The surface that the starting antibody Fv covered on its target, an NTF2 fold immunity protein domain-containing protein from Pseudomonadota, was rich in lysine and arginine. It comprised a hairpin of two strands, the end of a helix and the loop following it, a neighbouring turn and the amino terminus. All structures and changes in binding described here were computed, and none was checked by experiment.

Target: MFAKDVFICFMNEMYEWESYAIDIGLVDNIEKHRKIVKNIFNKYCTSKDRKRGKPNILSASAISNYDLSTQPIYNIEDKDKKLIIYTKQTNKAENNFRYTLILRNGKWLIDKKEISYDDGENWEKSIL

Starting design: VH: EVQLQESGPSLVKPSQTLSLTCSVTGDSIEGDHANWIRKFPGNKLEYMGYISESGKTYYNPSLKSRISITRDTSKNQYYLQLNSVTTEDTATYYCARPDPNSFDQYWGQGTTLTVSS VL: DVLMTQTPLSLPVSLGDQASISCRSSQSYDPEDGDITIEWYLQKPGQSPKLLIYKISNRASGVPDRFSGSGSGTDFTLKISRVEAEDLGVYYCFQDSEDSITFGAGTKLELK

The predicted pose of the binder on its target:
């Protein structure tokens, strides 16, 4: 499976989960949601312990963090066992994101997300 | 049901080139990753290299001067070539590919090569 | 190149025993930095290797819950809570990192 396809699948599954969490409520069903998100992360992401992020700490927004129609891909950098996917929000903020994927035992896995508030000049950690 | 089958000679002389084929049935190899692994007498496994879904290769540094991994998607086959073999290349050779829907691997049954005069 | 040092090389057991197999990597795994993956394989006589554990602690499909994987830093462990006859064979740890892909030397799990 190509790295771009892994990224798109992850974003789509997280988008579906986030929509579901908004619909039925996140807090009242927290352990059900944690299991769903943990399964998605196990499938598409590295085994990194994301202490301040999902699936350890859950959050959901009515304006989804995973909707590719509102933050389309505009660039992909391919570096052998690493690939970086760039997205940009279509809203007024126009924040940039970049997602690092790594190839391990024939699987592309999402390792980290970064955000730029200044159109790619400076990058900070972001929650995946 | 995806199946992998290694094929090639069972006996090769020192200094010759070993050529092995991994034939895949039940699914296309297009967009797939493949690994070559060998098992020595005494049960030691060695990772030899891969060809990625985009056709990029990785080779174990100990083999890098002698190994080549290629594929032919129209024949649904992967190939391993190992030049200048010695008796230390006597092993069972496996091809393996990841399952696209899980972390499981499909392994061939292995083919045993003896390098001897 | 990442070296995987596996111990013990031979592990004689009785059925029903708990078993523990250790693998030490020459490259440290930081839990907050997922650059390396660790897997465990079992090869039974006359069979190809089969994945037991992926990403340090996740059981592969169909693997009984008596198998568990753990570890961080340089130290990784496979545990079998109650050994059954079908668990006999050679166990290998496996790593994939930016620099290399390597197997441990193997641990033969066998009856006393």
């Amino acid at each position: 499976m190509f790295a771009k396809d892994v990224f798109i699948c992850f974003m789509n599954e997280m988008y579906e989960w986030e929509s579901y969490a908004i619909d039925i409520g996140l807090v009242d069903n927290i352990e059900k949601h944690r299991k769903i998100v943990k399964n998605i992360f196990n499938k598409y992401c590295t085994s990194k312990d994301r202490k301040r992020g999902k699936p350890n700490i859950l959050s959901a927004s009515a304006i989804s963090n995973y909707d590719l129609s509102t933050q389309p891909i505009y660039n992909i950098e391919d570096k052998d066992k690493k690939l970086i996917i760039y997205t940009k929000q279509t809203n007024k903020a126009e924040n940039n994101f970049r997602y690092t994927l790594i190839l391990r035992n024939g699987k592309w896995l999402i390792d980290k997300k970064e955000i730029s508030y200044d159109d790619g000049e400076n990058w900070e950690k972001s929650i995946l | 049901e995806v199946q992998l089958q290694e094929s090639g000679p069972s006996l090769v002389k020192p200094s010759q080139t070993l050529s092995l084929t991994c034939s895949v049935t039940g699914d296309s190899i297009e967009g797939d990753h493949a690994n070559w692994i060998r098992k020595f007498p005494g049960n030691k496994l060695e990772y030899m290299g891969y060809i990625s879904e985009s056709g990029k290769t990785y080779y174990n540094p100990s083999l890098k001067s002698r190994i080549s991994i290629t594929r032919d998607t129209s024949k649904n086959q992967y190939y391993l070539q190992l030049n200048s073999v010695t008796t230390e290349d006597t092993a069972t050779y496996y091809c393996a590919r990841p399952d696209p829907n899980s972390f499981d691997q499909y392994w061939g049954q292995g083919t045993t090569l003896t390098v001897s005069s | 190149d990442v070296l995987m040092t596996q111990t013990p090389l031979s592990l004689p057991v009785s059925l029903g025993d708990q078993a523990s197999i250790s693998c030490r990597s020459s490259q440290s795994y930081d839990p907050e930095d997922g650059d390396i993956t660790i897997e465990w394989y079992l090869q039974k006589p006359g069979q190809s290797p089969k994945l037991l554990i992926y990403k340090i602690s996740n059981r592969a499909s169909g693997v009984p819950d008596r198998f568990s994987g753990s570890g961080s830093g340089t130290d990784f462990t496979l545990k079998i809570s109650r050994v059954e006859a079908e668990d006999l064979g050679v166990y290998y740890c496996f790593q994939d990192s930016e620099d290399s892909i390597t197997f441990g030397a193997g641990t033969k799990l066998e009856l006393k």

Numbering is sequential along each chain. Binder residues are labelled VH or VL, and unlabelled residues belong to the target. Each candidate was made from, and compared with, the working design, the best found up to that point.

## Candidate 1

VH E53F + VL E32K made the modelled interaction much weaker. VH Glu53, in CDR-H2, had rested against Phe2 and Trp108 and hydrogen-bonded to the latter, a bond that a phenyl ring cannot reproduce. VL Glu32, in CDR-L1, had formed a salt bridge with Lys51, which lysine would be expected to repel. The candidate had no reliable binding geometry, and the starting design was retained.

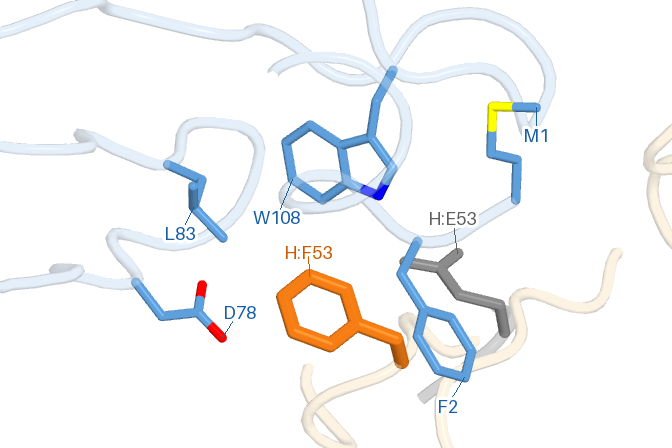
VH E53F is shown near Phe2, Asp78 and Trp108, with the old side chain in gray, the new one in orange and target residues in blue. Here and below, any dashes link polar atoms that lie close in one sampled model; the discussion ignores those that don't recur across predictions.

## Candidate 2

With VH G31D + VL T37E, the modelled interaction became stronger. VH Asp31, in CDR-H1, kept the glycine's main-chain hydrogen bond to Met1 and added side-chain contact with Phe2. VL Glu37, in CDR-L1, lay against Arg104 as the threonine had. Elsewhere, VH Pro98 gained contact with Lys107, and VL Lys55 with Leu109. Added negative charge plausibly suited the basic surface, although neither mutation could be credited alone. Both entered the working design.

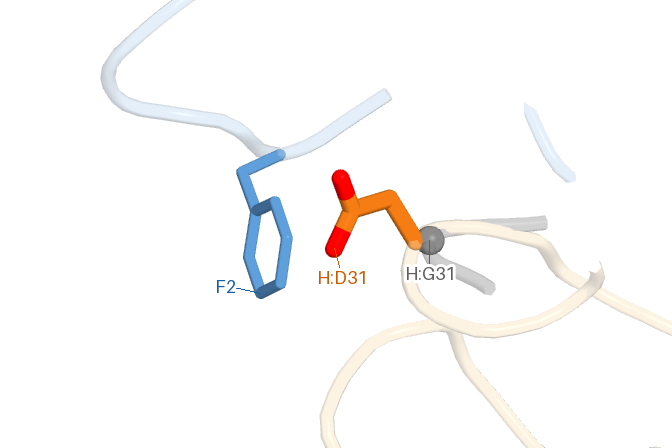
VH G31D is shown beside Phe2.

## Candidate 3

A much weaker modelled interaction followed VH P98V + VL I56M + VL E98K. VH Pro98 had held CDR-H3 against Gly106 and Lys107 at the hairpin, whereas VL Ile56 had only grazed Ser47. VL Glu98, in CDR-L3, had paired with Lys82. Losing the proline's rigidity or reversing that charge could each have been harmful, but no dependable complex emerged to distinguish them.

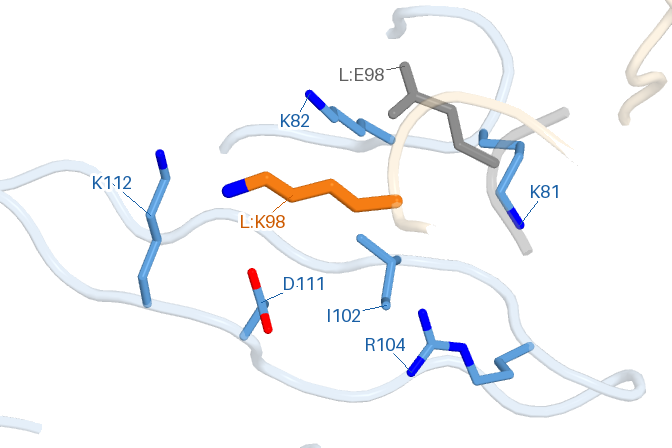
VL E98K is shown near Lys81, Lys82 and Arg104.

## Candidate 4

VH F103G + VL E98Q greatly weakened the modelled interaction. VH Phe103, in CDR-H3, had lain against Lys43, Lys107 and Leu109, whose hydrocarbon portions suit an aromatic ring. Glycine removed that ring, while glutamine at VL 98 preserved the glutamate's shape without the charge that paired with Lys82. The binder's placement became uncertain.

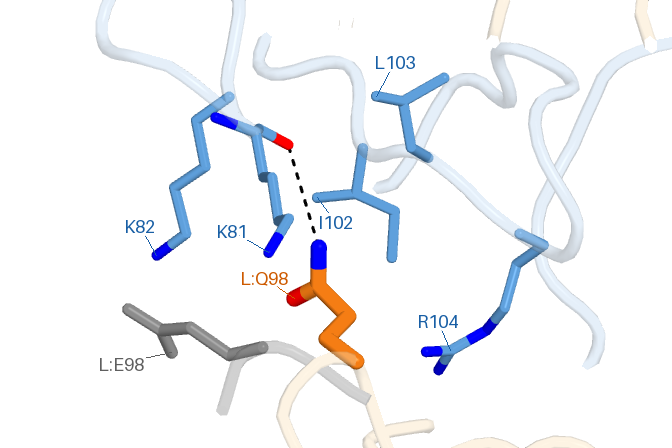
VL E98Q is shown near Lys81, Lys82 and Arg104.

## Candidate 5

For VH K56F + VL D33H + VL K55G, the modelled interaction was far weaker. VH Lys56, in CDR-H2, had formed a salt bridge with Asp78. VL Lys55, in CDR-L2, had hydrogen-bonded to the backbone of Asn42 and Cys45 at the helix end and touched Ser47 and Leu109. Neither replacement offered an amino group for these bonds. VL Asp33 had been marginal, near Lys48 and Asp111, so the lysines seemed the likelier losses, though no trustworthy structure was obtained.

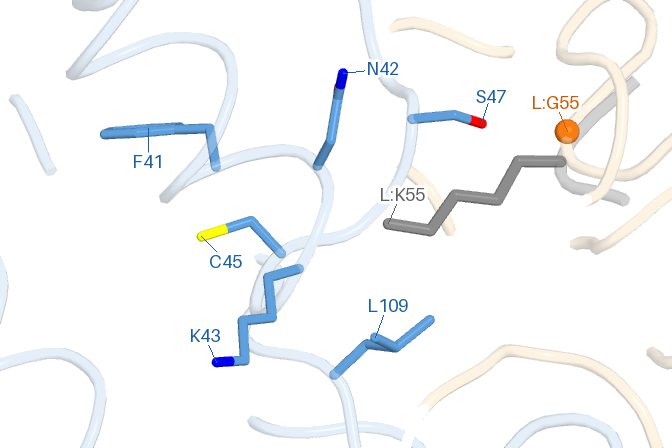
VL K55G, laid onto the earlier design's pose, is shown near Asn42, Cys45, Ser47 and Leu109.

## Candidate 6

VL S97N made the modelled interaction much weaker. The backbone of VL Ser97, in CDR-L3, had hydrogen-bonded to Lys81, whereas the asparagine only brushed Lys81 and Arg104. Since the lost bond belonged to the main chain, the larger side chain probably acted indirectly, by disturbing how the loop sat.

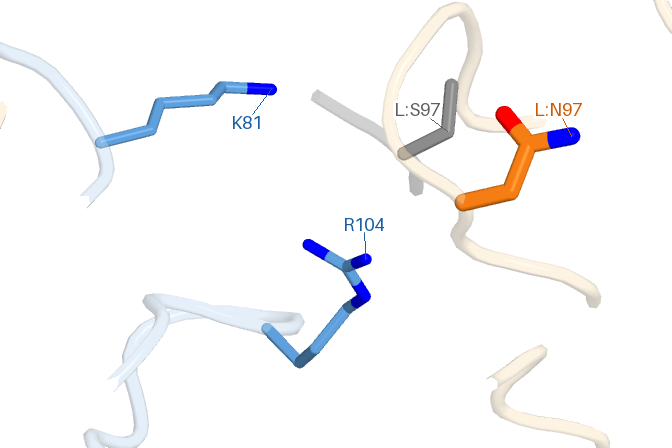
VL S97N is shown beside Lys81 and Arg104.

## Candidate 7

The combination VH P100Y + VL K55Y + VL S97Q left the modelled interaction far weaker. VH Pro100 had scarcely reached Lys107 but may have shaped CDR-H3. Tyrosine at VL 55 replaced the flexible, charged chain that had reached the backbone of Asn42 and Cys45, and glutamine again enlarged VL 97 beside Lys81. With no well-defined complex, the causes could not be separated.

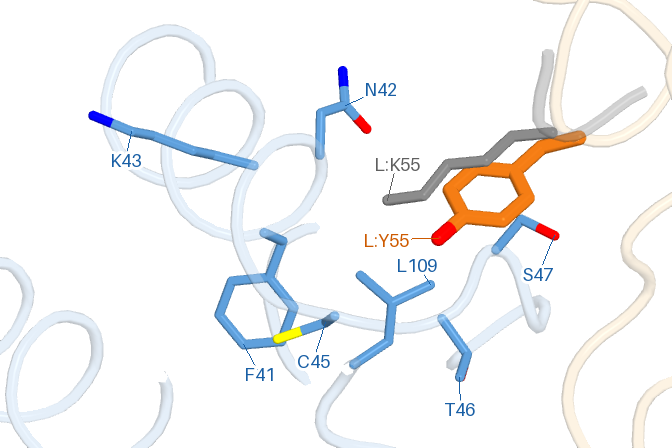
VL K55Y, laid onto the earlier design's pose, is shown near Asn42, Cys45, Ser47 and Leu109.

## Candidate 8

After VH D31S + VL E37Q, the modelled interaction weakened sharply. These mutations neutralised the acids introduced in candidate 2, which had contacted Met1 and Phe2 (VH Asp31) and Arg104 (VL Glu37). No convincing arrangement was found. Because glutamine nearly matches glutamate in size, the result was consistent with a role for charge, although the shorter VH serine could also have been responsible.

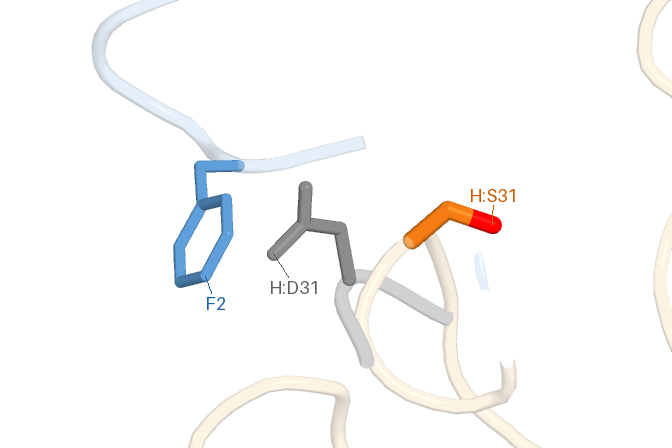
VH D31S, laid onto the earlier design's pose, is shown beside Phe2.

## Candidate 9

VH D32S + VL E98F gave a much weaker modelled interaction. VH Asp32, in CDR-H1, had lightly touched Met1, and the serine made no persistent contact. VL Phe98 leaned on Lys81 and hydrogen-bonded to it through its backbone, but the salt bridge to Lys82 was gone. VH Glu53 also lost its packing against Trp108, and VH Gln105 its bond to the backbone of Asn105. The new contacts apparently did not compensate.

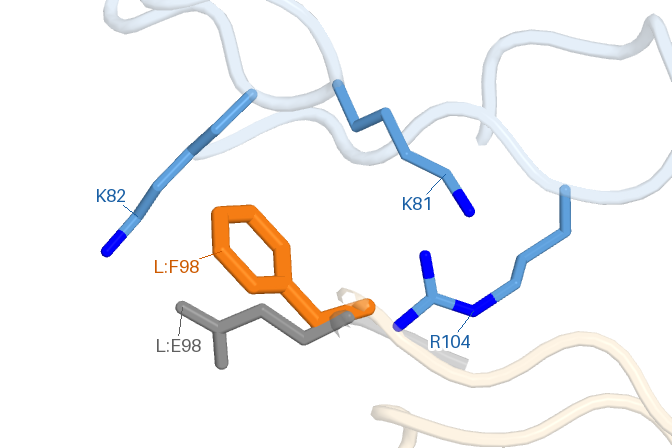
VL E98F is shown with Lys81, Lys82 and Arg104.

## Candidate 10

VH N101Y + VL P31E + VL E32D strengthened the modelled interaction. In CDR-L1, VL Pro31 had shared a main-chain hydrogen bond with Asp49. The glutamate instead lay against Lys48, bonded to it through its own backbone, and hydrogen-bonded to the backbone of Lys51. The shorter acid at VL 32 switched its salt bridge from Lys51 to Lys125, and VL Glu37 gained hydrogen bonds and packing with Ser47. VH Tyr101 just reached Lys107, where the asparagine had had no lasting partner.

VH Asp31 lost its bond to Met1, while VH Pro98 and VH Phe103 lost contact with Lys107 and Leu109, respectively. A better fit of the acidic CDR-L1 to the basic target loop may have outweighed these losses. All three mutations were carried forward.

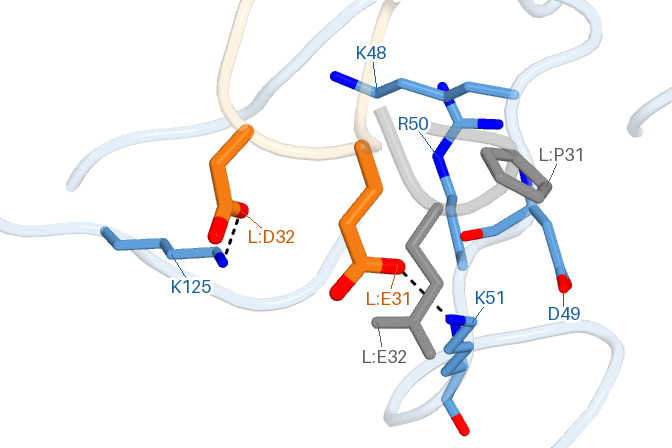
VL P31E + VL E32D are shown near Lys48, Asp49, Lys51 and Lys125, with the old binder laid onto the new pose.

## Candidate 11

The modelled interaction became far weaker with VH H33Q + VL N58D + VL S97Q. The ring of VH His33, in CDR-H1, had covered Gly106, whose lack of a side chain permits close approach. VL Asn58, in CDR-L2, had hydrogen-bonded to Asn42, and aspartate lacks its amide donor. VL 97, bonded through its backbone to Lys81, was again enlarged. The complex was too uncertain to apportion these effects.

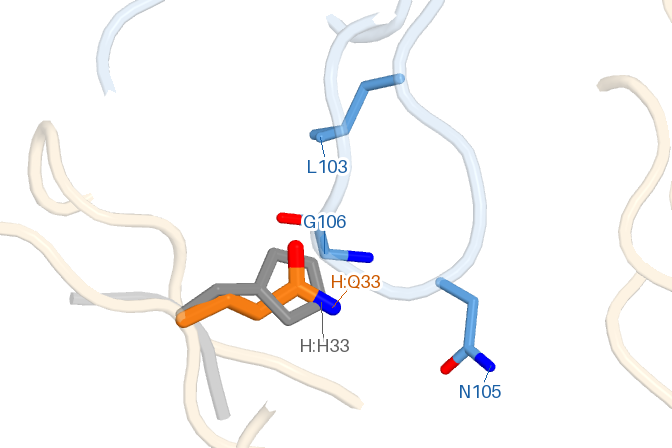
VH H33Q is shown near Leu103, Asn105 and Gly106.

## Candidate 12

VH D31L + VH N35T + VH Y50N also produced a much weaker modelled interaction. VH Asp31 had contacted Phe2, VH Asn35 had sat at the fringe of Asn105, and VH Tyr50, in CDR-H2, had rested on Leu103. Leucine might suit Phe2, but it removed a charge, and asparagine lacked the tyrosine's broad face for Leu103. No credible geometry was available to test either explanation.

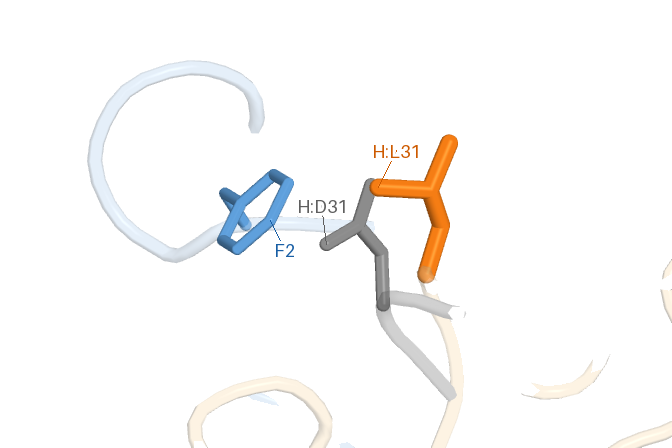
VH D31L, laid onto the earlier design's pose, is shown beside Phe2.

## Candidate 13

On its own, VH D32S made the modelled interaction stronger. Neither residue contacted the target consistently, so direct contacts did not explain the gain. VH Asn35 acquired a hydrogen bond to Asn105 and VL Glu31 reached Arg50, while VH Glu53 stopped packing against Trp108, suggesting a subtle resettling of the loops. The result pointed to VL E98F as the liability in candidate 9, although the background had since changed. The serine joined the working design.

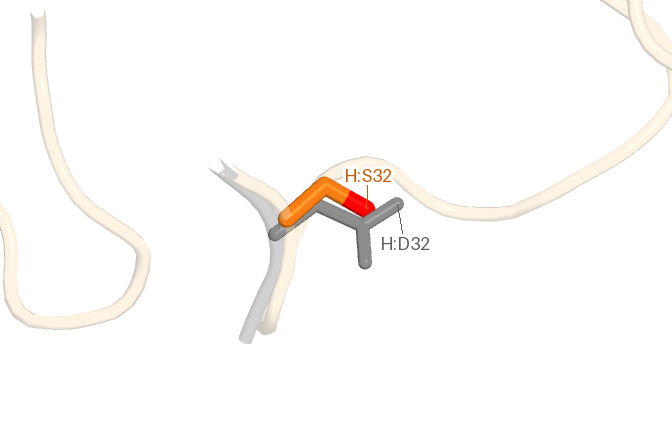
VH D32S is shown with no target residue close enough to be drawn.

## Candidate 14

With VL D32P + VL E39I + VL S97T, the modelled interaction was much weaker. Proline at VL 32 gave up the salt bridge and packing with Lys125. VL Ile39 still touched Asn105 but could not reproduce the glutamate's hydrogen bond. VL Thr97 made a backbone bond to Lys81, which the serine had by then only skimmed. The binder shifted, and VH Asn35 lost its bond to Asn105, while VL Glu31 lost its bond to Lys48 and its contact with Arg50. Removing the two acids probably loosened these polar networks.

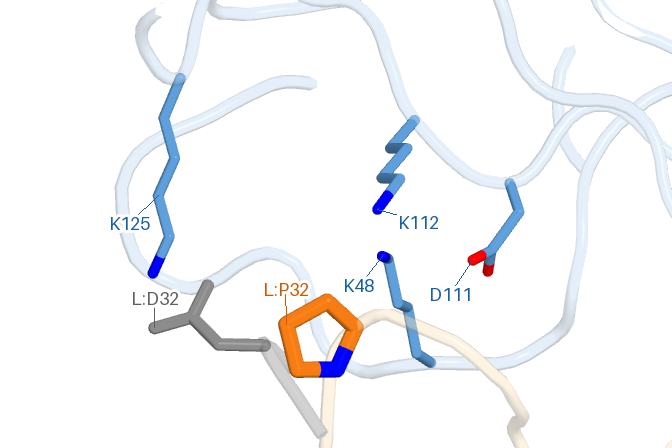
VL D32P is shown near Lys48, Asp111, Lys112 and Lys125.

## The final design

Candidate 13 was the best overall, carrying VH G31D + VH D32S + VH N101Y + VL P31E + VL E32D + VL T37E. Its modelled interaction was much stronger than that of the starting design, and its interface was predicted with confidence.

Final design: VH: EVQLQESGPSLVKPSQTLSLTCSVTGDSIEDSHANWIRKFPGNKLEYMGYISESGKTYYNPSLKSRISITRDTSKNQYYLQLNSVTTEDTATYYCARPDPYSFDQYWGQGTTLTVSS VL: DVLMTQTPLSLPVSLGDQASISCRSSQSYDEDDGDIEIEWYLQKPGQSPKLLIYKISNRASGVPDRFSGSGSGTDFTLKISRVEAEDLGVYYCFQDSEDSITFGAGTKLELK

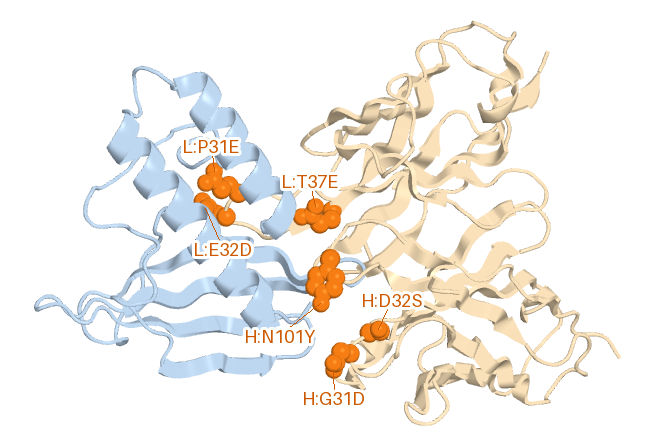
The final complex is shown with the target in pale blue, the binder in pale orange and side chains that differ from the start as orange spheres.

The predictions favoured a binder that enclosed the hairpin from Leu103 to Lys107. Asn105 took hydrogen bonds from polar side chains at VH Asn35, VL Glu39, VL Tyr41 and VL Asp96, with VL Phe94 alongside. Rings at VH Tyr50, VH His33, VH Pro98 and VH Phe103 covered Leu103, Gly106 and Lys107. Around this core, acids were preferred: VL Asp35 and VL Asp96 for Arg104, the latter also for Lys81, VL Glu37 for Ser47, VL Glu31 for the loop from Lys48 to Lys51, and VL Asp32 for Lys125. VH Asp31 and VH Glu53 met Phe2, and VH Tyr101 met Met1. Lysines suited VH 56, opposite Asp78, and VL 55, at the helix end, where VL Asn58 also bonded to Asn42.

The predictions disfavoured neutralising or reversing interface acids, replacing those lysines and stripping rings from the hairpin, though this evidence came from combined mutations. Every replacement of VL Glu98 also accompanied a loss, even if its salt bridge did not persist in the final model. Serine was favoured at VH 32, away from the target, and at VL 97, where even asparagine alone greatly weakened the modelled interaction.